Interviewer: The target is chloroplastic pyridoxal reductase (PLR1) from Arabidopsis thaliana: CSNNTSNITTFKPLKLPLFWPWQKVKMGPLSVSPMGFGTWAWGNQLLWGYQTSMDDQLQQAFELALENGINLFDTADSYGTGRLNGQSERLLGKFIKESQGLKGKQNEVVVATKFAAYPWRLTSGQFVNACRASLDRLQIDQLGIGQLHWSTASYAPLQELVLWDGLVQMYEKGLVRAVGVSNYGPQQLVKIHDYLKTRGVPLCSAQVQFSLLSMGKEQLEIKSICDELGIRLISYSPLGLGMLTGKYSSSKLPTGPRSLLFRQILPGLEPLLLALSEIAKKRGKTMPQVAINWCICKGTVPIPGIKSVRHVEDNLGALGWKLTNDEQLQLEYAAKESPKSMIQNIFQTR

The starting binder is this nanobody: QVQLVETGGGLVQPGGSLRLSCTASGFTFSNWAMHWVRQAPGKGLEFLSSITPSGGTTSYADSVKGRFTISRDNAKNTLYLQMNSLQPDDTAVYFCARETTFWGYKDWFDYWGQGTQVTVSS

How does it sit on the target?

Designer: Its CDR3 reaches in among the target's loops, with binder Trp108 lying against target Leu47, Leu241, Pro257, Arg258 and Leu261. CDR2 meets the target helix around Leu260, while framework Phe47 covers target Gly256 and Pro257. Numbering runs sequentially along each chain, without an antibody scheme. All structures and outcomes here are computed predictions, not measurements.

Interviewer: What happens with Thr52→Ile and Trp108→Phe together in the binder?

Designer: Predicted affinity falls sharply. Thr52 originally touches target Leu260 and Gln264, and Trp108 occupies a largely hydrophobic patch. The new design has no reliable placement, so its contacts cannot be read, and neither change can be blamed alone.

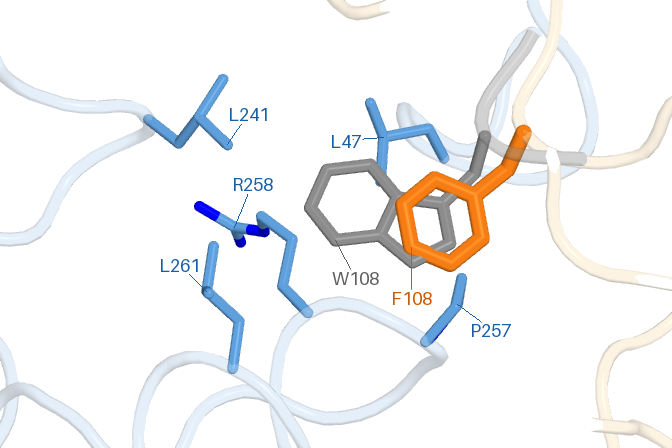
Trp108→Phe, with the old side chain gray, the new one orange, and target Leu47, Leu241, Pro257, Arg258 and Leu261 blue. The close-ups each come from a single predicted structure, whose polar contacts are dashed; some don't hold up in repeat predictions, and the text doesn't count them.

Interviewer: What about Phe47→Ser?

Designer: It scores far below the start, which remains the incumbent, or best design so far. The ring covering target Gly256 and Pro257 is gone, and the binder's position becomes uncertain. A small polar side chain probably cannot replace that nonpolar surface.

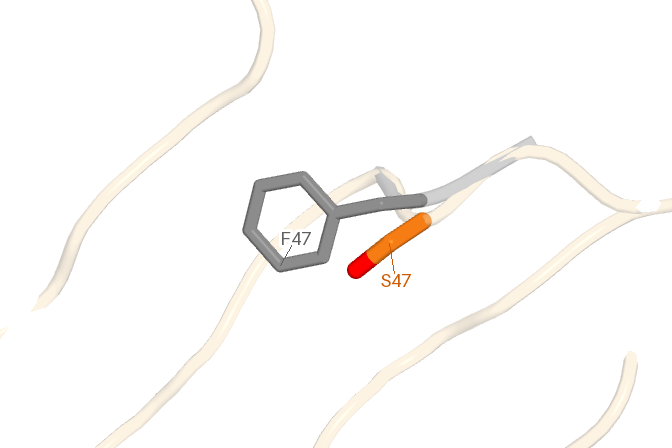
Phe47→Ser, with the old binder overlaid on the new pose and no target residue near enough to draw.

Interviewer: And Phe47→Thr?

Designer: Predicted binding is reduced. Threonine still reaches target Gly256 and Pro257, but presumably covers them less fully. Although CDR3 gains hydrogen bonds, binder His35, Thr52 and Thr57 lose contacts along the target helix.

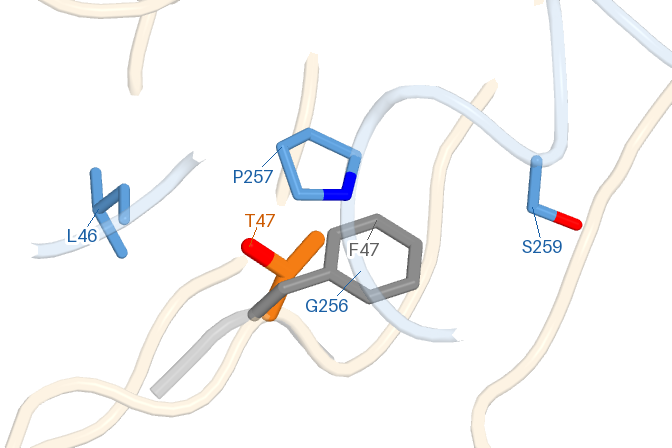
Phe47→Thr beside target Leu46, Gly256, Pro257 and Ser259.

Interviewer: How does Phe47→Trp fare?

Designer: Predicted affinity rises, and this design becomes the incumbent. Tryptophan meets the same target residues, Gly256 and Pro257. Exposed glycine backbone and a proline ring make good partners for a flat aromatic face, so the broader indole may simply cover them better.

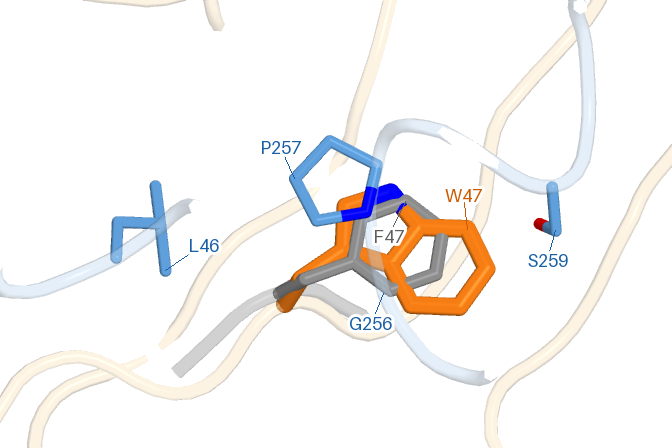
Phe47→Trp beside target Leu46, Gly256, Pro257 and Ser259.

Interviewer: With Trp47 in place, what does Ser50→Asn do?

Designer: The change is predicted to be deleterious. Asparagine keeps serine's contact with target Leu260 and adds a hydrogen bond to target Ser259. However, binder Thr58 loses its backbone bond to target Arg263, and binder Ser59 comes off Leu260. A new hydrogen bond may not repay the disturbance to its neighbours.

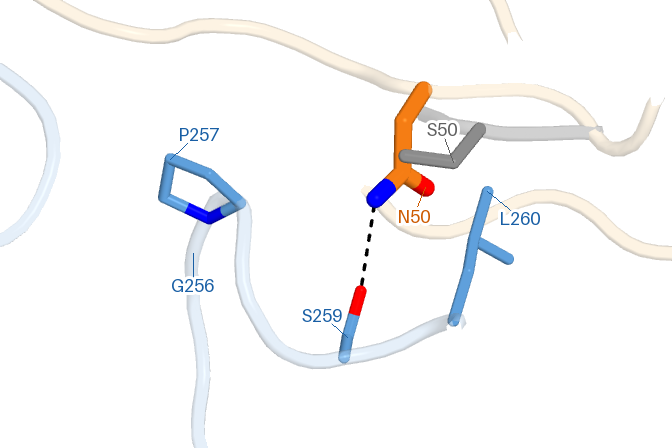
Ser50→Asn near target Gly256, Pro257, Ser259 and Leu260.

Interviewer: And Ser50→Val?

Designer: Predicted affinity falls steeply. Valine also touches target Leu260, seemingly a good hydrophobic match, but binder Ser59 again loses that leucine, and binder Thr101 no longer rests against target Ile346. A branched side chain may crowd this spot, though the contacts do not explain the size of the drop.

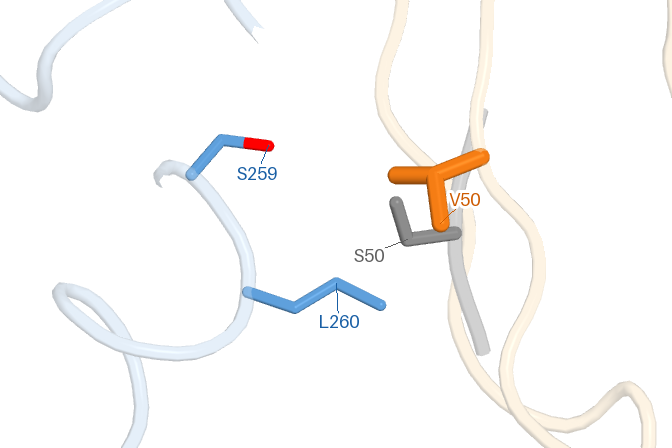
Ser50→Val near target Ser259 and Leu260.

Interviewer: What comes of Trp108→Leu?

Designer: It scores below the incumbent. Where tryptophan spans target Leu47, Leu241, Pro257, Arg258 and Leu261, leucine reaches only Pro257. Hydrophobicity alone seems insufficient without the breadth to bridge the patch.

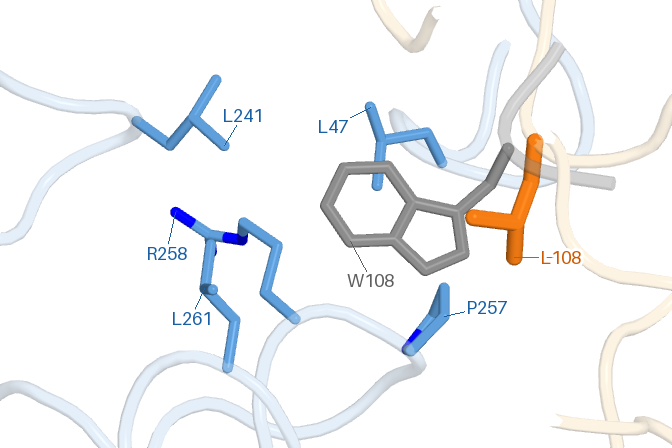
Trp108→Leu among target Leu47, Leu241, Pro257, Arg258 and Leu261.

Interviewer: What about Ser50→Gly?

Designer: Predicted binding is improved, so Gly50 joins Trp47 in the incumbent. Glycine only grazes target Leu260, and binder His35 now meets that leucine while binder Thr57 leaves it. Together with the asparagine and valine designs, this suggests that Leu260 needs room to settle against the binder.

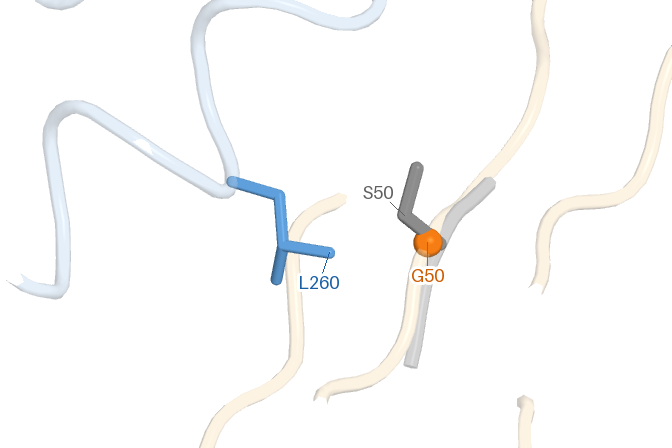
Ser50→Gly next to target Leu260.

Interviewer: How does Gly104→Leu compare?

Designer: Predicted affinity falls. Glycine makes a backbone hydrogen bond to target Tyr79, whereas leucine presses against target Trp40, Tyr79 and Tyr236. Meanwhile binder Thr101 loses its backbone bond to target Ile346, and binder Phe102 leaves target Trp150 and Phe347. The added bulk appears to displace the surrounding loop.

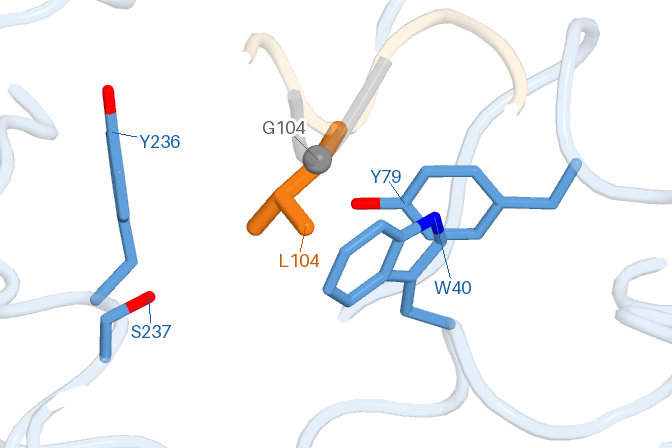
Gly104→Leu among target Trp40, Tyr79, Tyr236 and Ser237.

Interviewer: And Trp47→His?

Designer: That design scores far below the incumbent. The binder is modelled in a different pose, with His47 against target Leu16 and Trp20 instead of Gly256 and Pro257. A smaller, more polar ring apparently cannot hold the original arrangement.

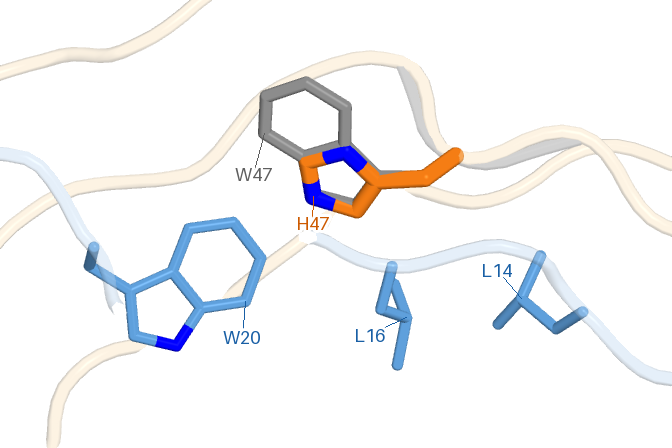
Trp47→His near target Leu14, Leu16 and Trp20, with the old binder overlaid on the new pose.

Interviewer: What does Phe102→Gly do?

Designer: Predicted binding is reduced. In the incumbent, phenylalanine touches target Trp150, Asn183, Asn345 and Phe347, while glycine merely brushes the target stretch from Asn345 to Phe347. Binder Lys106 also loses hydrogen bonds to target Asn44 and Ser78, perhaps because glycine loosens CDR3.

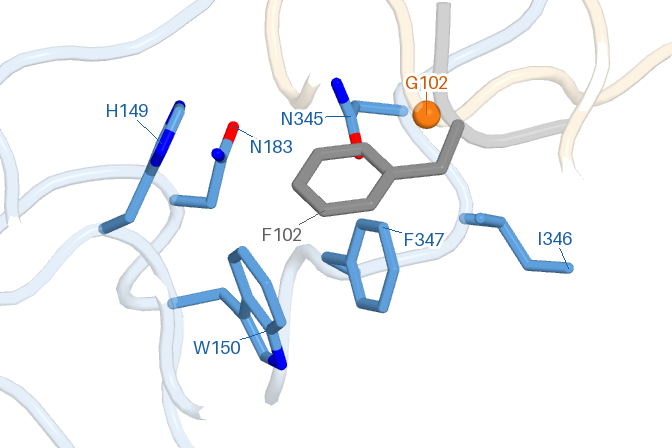
Phe102→Gly near target Trp150, Asn183, Asn345 and Phe347.

Interviewer: And Phe102→Ser?

Designer: This change is predicted to be beneficial and is carried forward. Of the ring's target partners, serine keeps only Phe347. Binder Trp103 gains contact with target Trp40 and a backbone hydrogen bond to target Asn345, and binder Gly104 bonds to target His149, although bonds to target Ser78 are lost. The ring is evidently dispensable, and serine may let the loop settle without making it as flexible as glycine does.

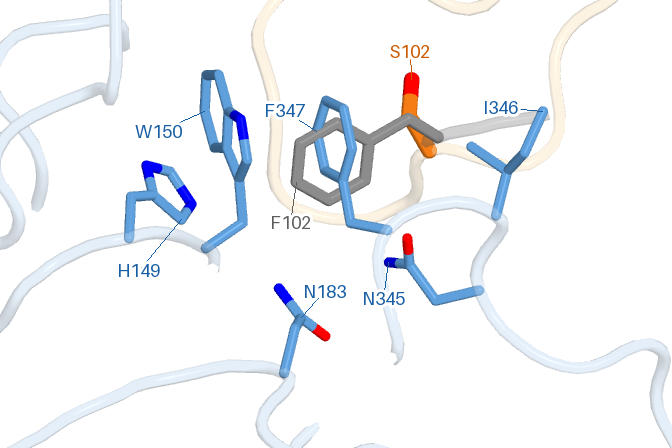
Phe102→Ser near target Trp150, Asn183, Asn345 and Phe347.

Interviewer: What happens with Trp47→Gln?

Designer: Predicted binding is greatly reduced. Without the indole over target Gly256 and Pro257, no dependable arrangement emerges. A flexible polar chain seems a poor substitute for a broad ring.

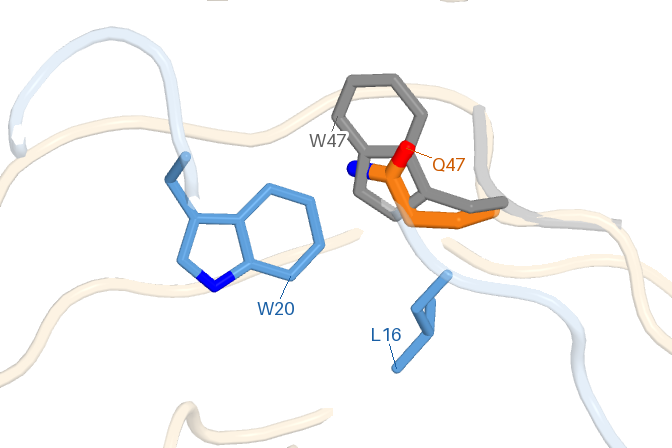
Trp47→Gln near target Leu16 and Trp20, with the old binder overlaid on the new pose.

Interviewer: How does Thr101→Phe fare?

Designer: It is predicted to be deleterious. Like threonine, phenylalanine touches target Ile343 and bonds backbone to backbone with target Ile346. The cost may lie elsewhere: binder Trp103 and Gly104 lose their bonds to target Asn345 and His149, and binder Lys65 approaches target Arg263, bringing positive charges together.

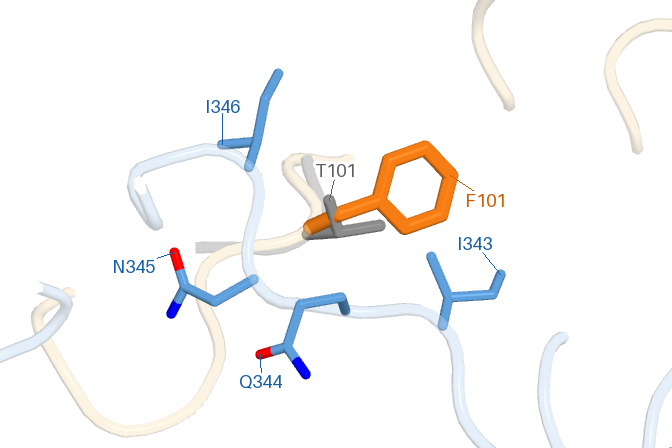
Thr101→Phe alongside target Ile343, Gln344, Asn345 and Ile346.

Interviewer: And Thr101→Tyr?

Designer: It scores slightly above the incumbent and replaces it. Tyrosine keeps the same contacts with target Ile343 and Ile346, without the losses seen with phenylalanine. The contacts do not explain why its hydroxyl makes that difference.

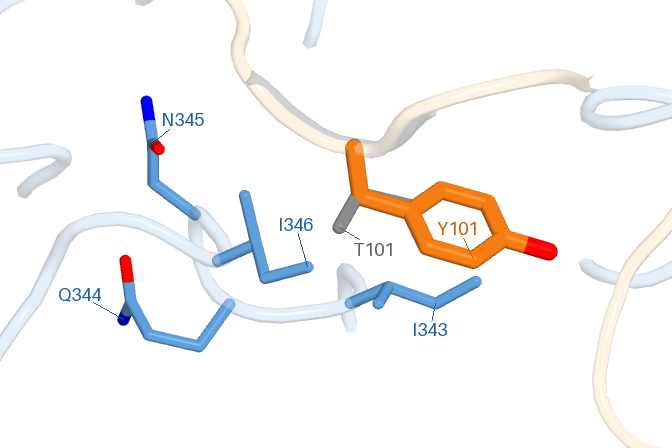
Thr101→Tyr alongside target Ile343, Gln344, Asn345 and Ile346.

Interviewer: Which design is best overall?

Designer: The one carrying Phe47→Trp, Ser50→Gly, Thr101→Tyr and Phe102→Ser. It scores far above the start, and its interface is predicted with confidence. Its sequence is: QVQLVETGGGLVQPGGSLRLSCTASGFTFSNWAMHWVRQAPGKGLEWLSGITPSGGTTSYADSVKGRFTISRDNAKNTLYLQMNSLQPDDTAVYFCARETYSWGYKDWFDYWGQGTQVTVSS

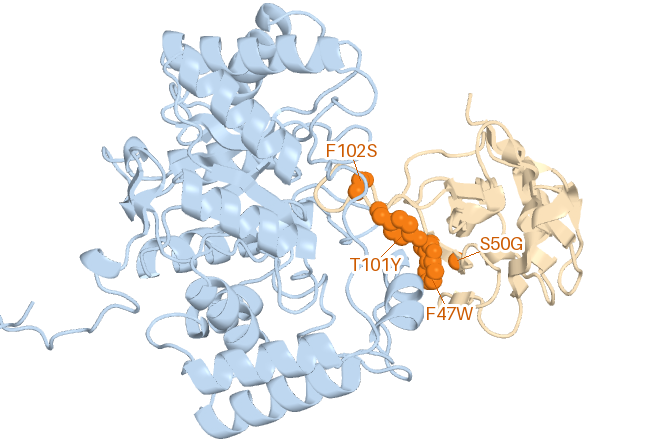
The whole final complex, with the target pale blue, the binder pale orange and side chains that differ from the start as orange spheres.

Interviewer: What does this target want from a binder?

Designer: The predictions favor broad aromatic faces around target Pro257, with tryptophan at binder positions 47 and 108. Next to target Leu260 they favor space, supplied by glycine at binder position 50.

In CDR3, they favor serine at 102 and glycine at 104, which appear to help the binder's backbone form hydrogen bonds to the target's loops. Position 101 pairs its backbone with target Ile346, and tyrosine has only a slight edge over threonine there. Binder Trp103, Tyr105 and Lys106 carry much of the modelled interface, though no design tests an alternative to them.

The predictions argue against small or polar residues at 47, leucine at 108, added bulk at 50 or 104, glycine at 102 and phenylalanine at 101. A new contact at one position is worth judging by what its neighbours give up.